Antibody replacements at a helical patch of RimP

The surface covered by this antibody Fv lay on ribosome maturation factor RimP from Aeromonadales. It consisted of two helical stretches and nearby loops, where acidic side chains sat among leucines, an isoleucine and a methionine. All the structures and effects described here were computed, and none was measured by experiment.

The target sequence was: MIGAFFLVKHGVLMAGTIEEKIDELVRPLIEASDLILWGVRYRGGRDSALLQIFIDSKDGVSADTCGDITNMLSPALDAADIIAPAYILEVSSPGFDRILFTLDQARAYIGKKIKAEVRIPVGGRRKFEGVLEEVTEDNSLKINDKISGQVEIAFSNISVARLVPEFSQTGKKPQ

The starting antibody was: VH: QVQLVQSGAEVKKPGSSVKVSCKASGGTFSTMLLHWVRQAPGQGLEWIGRISIILGKTNYNQKFKGRATITADKSTSTAYMELSSLRSEDTAVYYCARLSELGLYLLAYWGQGTLVTVSS VL: QIQLTQSPSSLSASVGDRVTITCSASSSVSYIYWYQQKPGKAPKAWIYYTSNLESGVPSRFSGSGSGTDYTLTISSLQPEDFATYYCQQQYEYFATFGGGTKVEIK

Backbone model:
């Protein structure tokens, strides 16, 4: 369960250092609450910063659970002073279109449809959507993209990867 | 400052039940993971079970399954352990304990203990 | 369910002695936790993640081990170290304690 952010390039590691520091702070608190830290996403901009913390459990999480975790984490984050500007804290479930933060998370969804955006274009394209066919031994995703067919994208080149939810006949929750 | 304060000592007859309380303060009760541990006179520590308050989920040592019931009341920040069909060998000090904020499976906070004596 | 066996069950030693307590698991575990308990008191967290001392624990205490075999060592026993020491592990949702080692000062 080592986070994929330790495997990123140096420039991405500096952005991931904020997320890694936050992960190190909040993971013990979330796990001590019998919950799973799915991932941390920090989006700092000139005008505002947004800190997203995704929590999960075997049977999912409720809005009340997310509220309780927000109340627990807010003082800890403020005291640690990792984020210099004012920021918005958002604690939520990963959702049906969950972000895949790690290779291990991606492996759990082989055979499912995903969307991927890349930092450096692959075949002149930056966005891909299709069935995730393989997570390779050299840390790439093989996607059967709806436009290009089979493509291989290094995980280090992925800006964001998301599950594309598959709804049943009646719109019931996808996996 | 996390504190766990337990109910007072009890004397019970065989075949009866006991319900020990554990009131938590100095933290967010709804996010706590509480364990129950007992210690018979002159004996070691024996794990009874746990409750995840945020999930409402319990797990028990198989030795106590069917006799132990762990519950929590968020409105009073109080957890309970009930042990039914008491026997003389259930005479022990019963502790509640809370997991560390560090999430390390370390039982960092302990109640003062509740002596339960089962005698004819 | 993983069983923990502590050895010895009790010992007597002099102030200044080096004391070693063992904890053996019935199958491999990732970490062992240690607790100190004095008579009439609740246990205190002492060592976590096998080797890390809890806040306020004197540096004469150390923990080590891996796999199935773990130790707690007191390098120079002091009178305040009179206590019973328990090892503990957790696997998934279930916790197990060792039988305890009572340390008596001569």
């Amino acid at each position: 369960m080592i986070g994929a952010f330790f495997l990123v390039k140096h420039g991405v590691l500096m952005a991931g250092t904020i997320e890694e520091k936050i992960d190190e702070l909040v993971r013990p608190l979330i796990e001590a609450s019998d919950l799973i830290l799915w991932g941390v996403r920090y989006r700092g901009g000139r005008d505002s910063a947004l800190l997203q913390i995704f929590i999960d459990s075997k049977d999912g999480v409720s809005a009340d659970t997310c509220g309780d975790i927000t109340n627990m984490l807010s003082p800890a984050l403020d005291a640690a002073d990792i984020i210099a500007p004012a920021y918005i804290l958002e604690v939520s479930s990963p959702g049906f279109d969950r972000i895949l933060f790690t290779l291990d998370q991606a492996r759990a969804y082989i055979g499912k449809k995903i969307k991927a955006e890349v930092r450096i274009p692959v075949g002149g394209r930056r966005k891909f959507e299709g069935v995730l066919e393989e997570v390779t031994e050299d840390n790439s995703l093989k996607i059967n993209d709806k436009i290009s067919g089979q493509v291989e994208i290094a995980f280090s080149n992925i800006s964001v990867a998301r599950l594309v939810p598959e709804f049943s006949q009646t719109g019931k929750k996808p996996q | 400052q996390v504190q766990l304060v337990q109910s007072g000592a009890e004397v019970k007859k065989p075949g009866s039940s006991v319900k020990v309380s554990c009131k938590a303060s100095g933290g967010t009760f709804s996010t706590m993971l509480l364990h129950w541990v007992r210690q018979a006179p002159g004996q070691g520590l024996e794990w009874i079970g746990r409750i995840s308050i945020i999930l409402g989920k319990t797990n028990y040592n198989q030795k106590f399954k069917g006799r132990a019931t762990i519950t929590a009341d968020k409105s009073t920040s109080t957890a309970y352990m009930e042990l039914s069909s008491l026997r003389s060998e259930d005479t022990a000090v019963y502790y509640c304990a809370r997991l560390s904020e560090l999430g390390l499976y370390l039982l960092a906070y302990w109640g003062q203990g509740t002596l339960v004596t089962v005698s004819s | 369910q993983i069983q923990l066996t502590q050895s010895p069950s009790s010992l007597s030693a002099s102030v200044g002695d080096r004391v070693t307590i063992t904890c053996s698991a019935s199958s491999s575990v990732s970490y062992i936790y240690w607790y100190q308990q004095k008579p009439g008191k609740a246990p205190k967290a002492w060592i976590y993640y096998t080797s890390n001392l809890e806040s306020g624990v004197p540096s004469r205490f150390s923990g080590s081990g891996s796999g199935t075999d773990y130790t707690l060592t007191i390098s120079s026993l002091q009178p305040e170290d009179f206590a019973t020491y328990y090892c503990q592990q957790q696997y998934e949702y279930f916790a197990t304690f060792g039988g305890g080692t009572k340390v008596e000062i001569k």

Positions were numbered sequentially along each chain, without an antibody numbering scheme. Residues called heavy or light belonged to the antibody. Each round was compared with the parent sequence, meaning the best design up to that point.

The first round replaced G with W at heavy position 103, in CDR-H3, where the glycine grazed target P28 and A32. Predicted binding went down. The variant could not be placed reliably on the target, perhaps because an indole needed more room than the site offered.

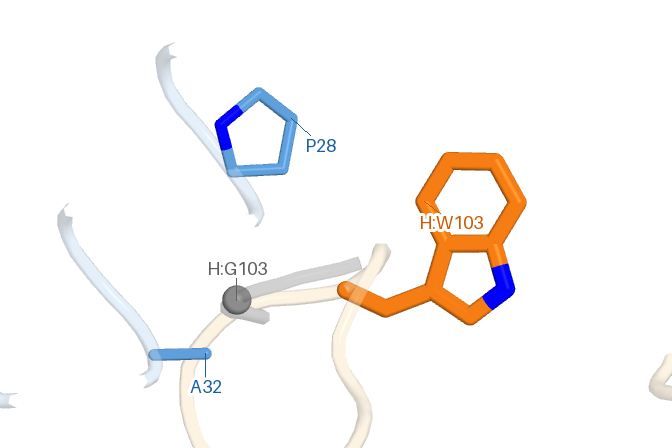
G to W at heavy position 103 is overlaid on the earlier pose, with the old residue gray, the new one orange, and target P28 and A32 blue. Each close-up shows one of several predicted models, with close polar atoms joined by dashes; the text goes by what most predictions agree on, which may be fewer bonds.

Next came L to I at heavy position 102, whose leucine just brushed target P28. All told, this variant was predicted to bind about as well as the parent sequence, which was retained. Isoleucine made the same glancing contact, suggesting that branching mattered little here.

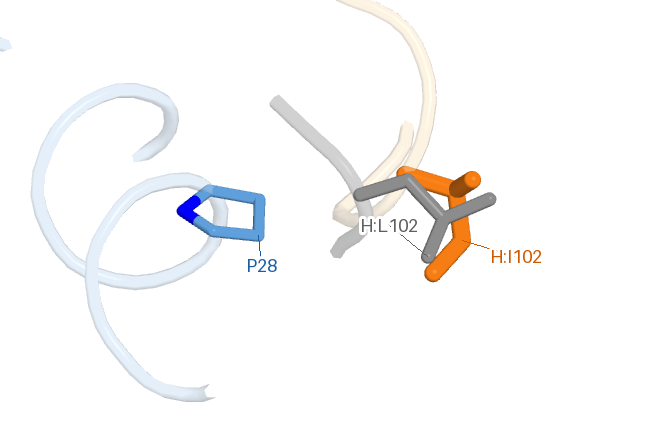
L to I at heavy position 102 is shown beside target P28.

The third round tried R to Y at heavy position 50, in CDR-H2, where arginine formed a salt bridge with target D34. The computed affinity declined. No dependable pose emerged, but a neutral tyrosine presumably could not supply the charge that had paired with the aspartate.

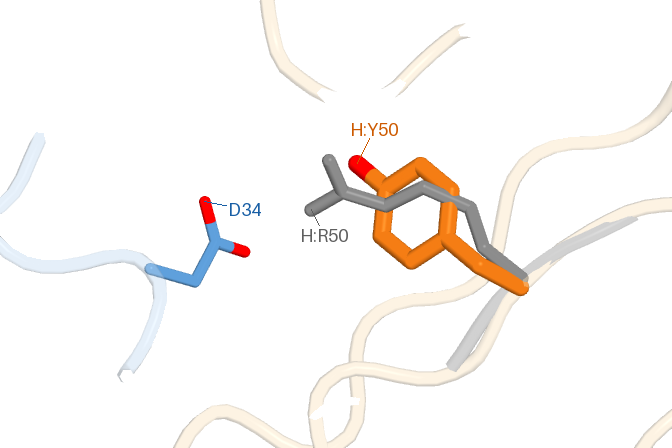
R to Y at heavy position 50 is shown with target D34.

The fourth round combined that same replacement with S to L at heavy position 30, in CDR-H1, where serine hydrogen-bonded to target D68. Following these replacements, modelled binding was reduced. The geometry was uncertain, and although two polar contacts were probably lost, the leucine's share could not be separated.

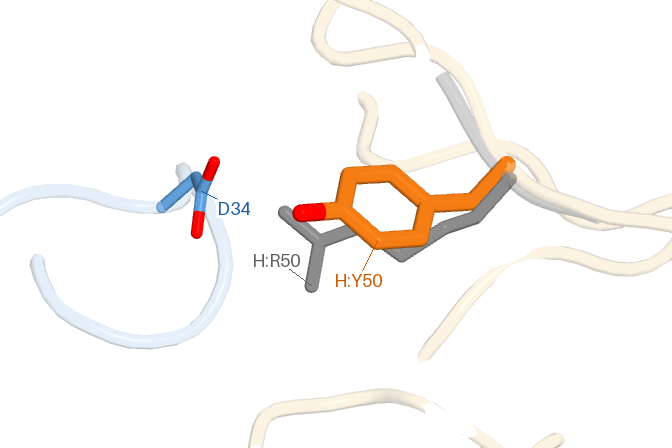
R to Y at heavy position 50 is overlaid on the earlier pose near target D34.

The fifth round paired L to H at heavy position 33 with S to V at heavy position 100. The leucine had rested against target D34, while the serine skimmed target A32. Against the parent sequence, the pair ranked lower for predicted binding. Without a trustworthy pose, the contacts could not say which replacement was responsible.

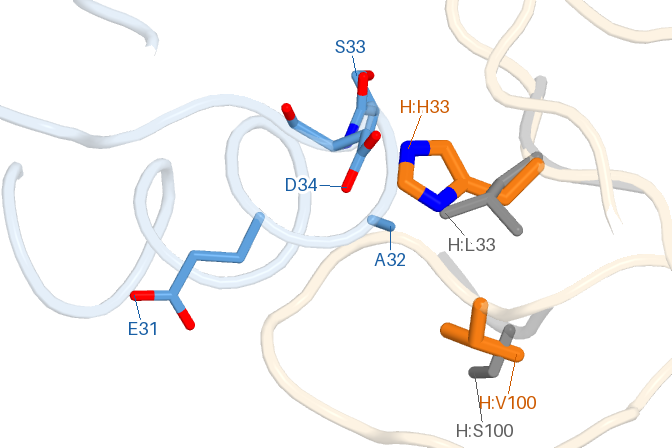
L to H at heavy position 33 and S to V at heavy position 100 are overlaid on the earlier pose by target E31, A32, S33 and D34.

The sixth round changed that leucine beside target D34 on its own, with L to F at heavy position 33. Affinity was expected to decrease. The variant's placement was unresolved, though both histidine and phenylalanine might have been too bulky for this spot.

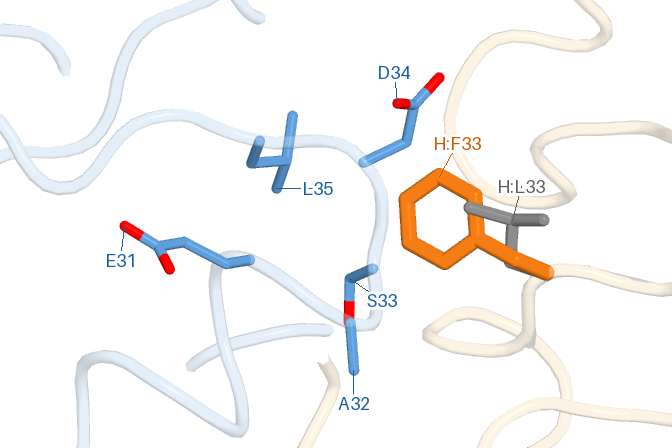
L to F at heavy position 33 is overlaid on the earlier pose beside target E31 through L35.

Then came S to H at heavy position 30, replacing the serine that hydrogen-bonded to target D68. Computed binding fell, so the starting antibody was still the parent sequence. There was no convincing pose to inspect, but the ring may have been poorly shaped to keep that bond.

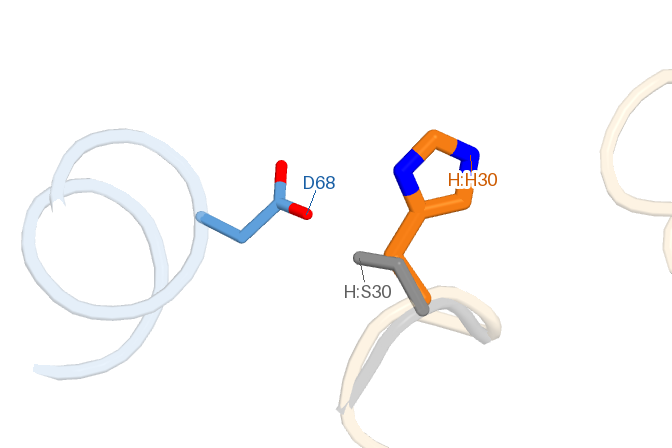
S to H at heavy position 30 is overlaid on the earlier pose near target D68.

The eighth round made T to Y at heavy position 28 and S to N at heavy position 30. The threonine had no lasting contact with RimP, and the serine had its bond to target D68. Overall, the variant was predicted to bind more strongly, and it became the parent sequence. Heavy Y28 hydrogen-bonded to and lay against target D68 and N71, while heavy N30 kept the bond to D68 and added packing. The tyrosine's reach plausibly widened the interface, although neither replacement was tested alone.

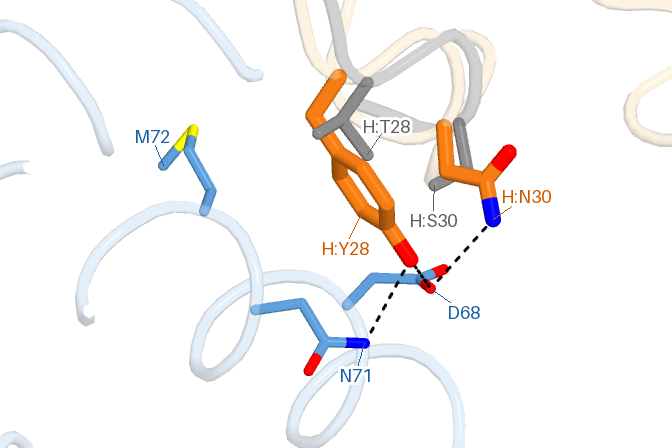
T to Y at heavy position 28 and S to N at heavy position 30 are shown with target D68, N71 and M72.

The ninth round tried I to L at heavy position 54, in CDR-H2, where isoleucine nestled against target L35, T65 and I69. Predicted affinity declined sharply. No reliable arrangement was found. Since the two side chains were isomers, shape was the likely cause, with leucine branching farther from the backbone.

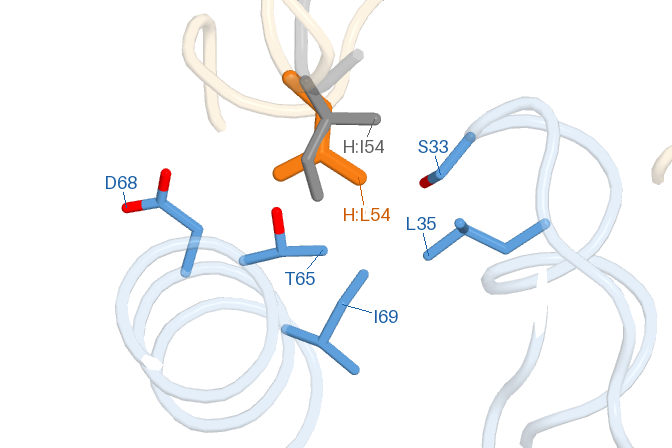
I to L at heavy position 54 is shown among target S33, L35, T65, D68 and I69.

The tenth round joined that replacement to E to Y at heavy position 101, whose glutamate leaned on target L29. After both changes, modelled binding was greatly reduced. The pose was again uncertain. The leucine alone had produced a large loss, so little could be inferred about the tyrosine.

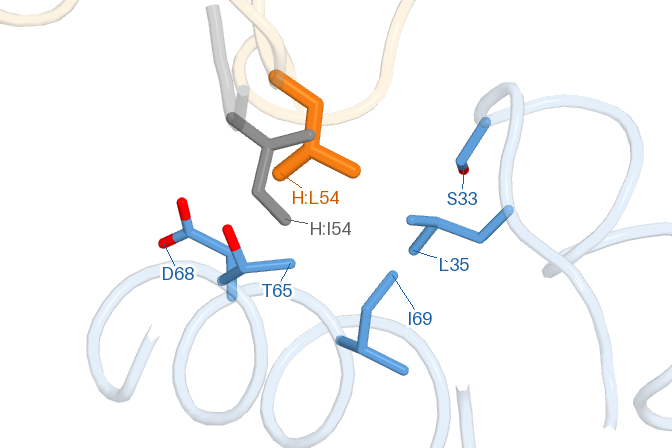
I to L at heavy position 54, from the paired variant, is shown with target S33, L35, T65, D68 and I69.

The eleventh round made I to V at heavy position 54, in the same niche of target L35, T65 and I69. This variant ranked higher for computed binding and was carried forward. Valine touched target S33, L35, T65 and D68 and made a backbone hydrogen bond to T65. Elsewhere, heavy Y28 gained contact with target M72, and heavy S52 lost its hydrogen bond to target D34. A smaller side chain that kept isoleucine's early branch may have let the loop settle closer.

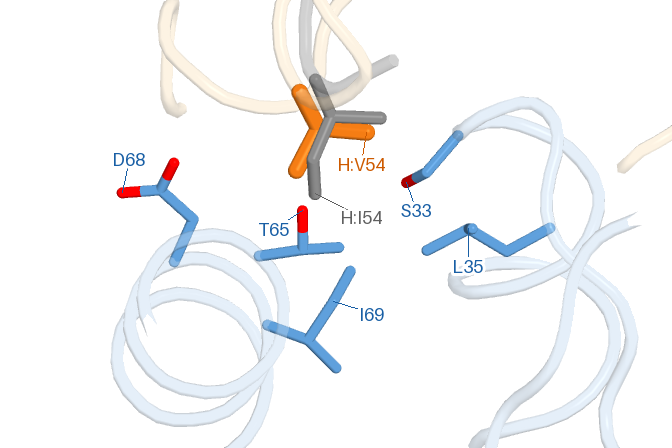
I to V at heavy position 54 is shown among target S33, L35, T65, D68 and I69.

The twelfth round combined R to Y at heavy position 50 with Y to T at light position 48. The arginine had paired with target D34, whereas the framework tyrosine had no persistent target contact. Affinity was expected to drop steeply. The complex could not be modelled with confidence. The missing salt bridge was a likely contributor, and the light replacement's part remained unknown.

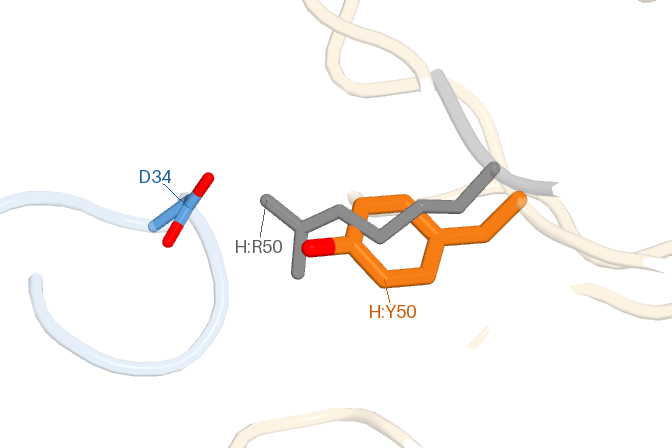
R to Y at heavy position 50 is shown facing target D34.

The thirteenth round tried R to K at heavy position 50, at that same salt bridge. Predicted binding went far down, and the arginine stayed. Lysine scarcely reached target D34. Taken with the tyrosine variants, this suggested that the site needed arginine's length and forked guanidinium group as well as its charge.

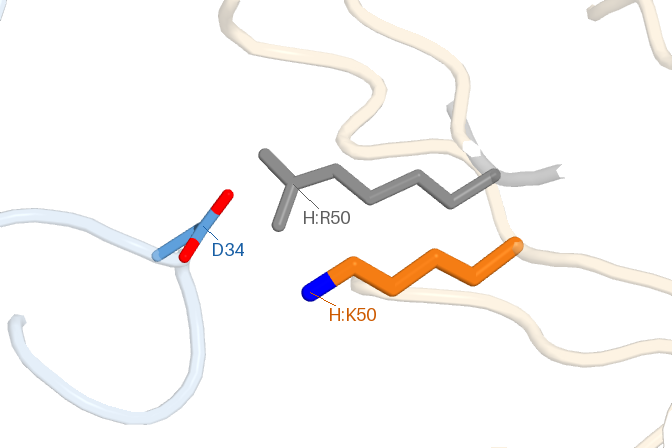
R to K at heavy position 50 is shown with target D34.

The fourteenth round made L to V at heavy position 33 and S to P at light position 55, in CDR-L2. The leucine had lain against target D34, and the serine had made no regular contact with RimP. Altogether, the variant was predicted to bind more strongly, and both replacements were kept. Valine sat against target S33 and D34, while proline made no regular contact either. Heavy T31 gained packing with target I69, and heavy L55 lost its contact with target D34. A compact residue at heavy position 33 may have fitted better, consistent with the earlier ring replacements, but an indirect effect of the proline could not be excluded.

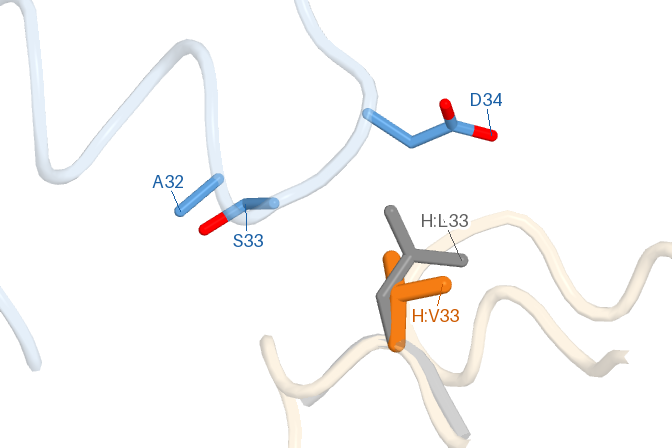
L to V at heavy position 33 is shown beside target A32, S33 and D34.

That variant was the best overall, carrying heavy Y28, N30, V33 and V54 and light P55. It ranked far above the start for predicted binding, with a moderately confident interface.

Its sequence was: VH: QVQLVQSGAEVKKPGSSVKVSCKASGGYFNTMVLHWVRQAPGQGLEWIGRISIVLGKTNYNQKFKGRATITADKSTSTAYMELSSLRSEDTAVYYCARLSELGLYLLAYWGQGTLVTVSS VL: QIQLTQSPSSLSASVGDRVTITCSASSSVSYIYWYQQKPGKAPKAWIYYTSNLEPGVPSRFSGSGSGTDYTLTISSLQPEDFATYYCQQQYEYFATFGGGTKVEIK

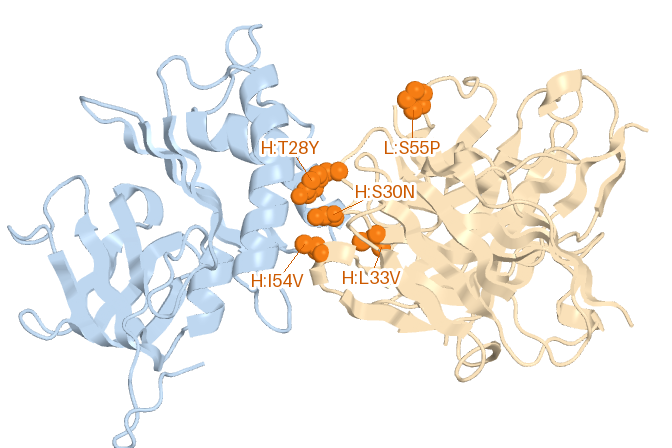
The whole final complex is shown with the target pale blue, the antibody pale orange, and side chains that differ from the start as orange spheres.

So what did this target want from a binder? The predictions favored a heavy-chain interface built around its aspartates. Target D34 took an arginine at heavy position 50. Target D68 took hydrogen bonds from tyrosine and asparagine at heavy positions 28 and 30, favored as a pair. In the final model, heavy K74 also formed a salt bridge with target D68, and heavy K57 with target D59.

Between those polar contacts, the predictions favored small, beta-branched side chains: valine at heavy position 54 and, less certainly, at heavy position 33. They disfavored lysine or tyrosine at heavy 50, leucine at heavy 54, histidine at heavy 30, phenylalanine at heavy 33 and tryptophan at heavy 103. Matching a residue's charge or volume was not enough in these models, where reach and shape appeared to matter too.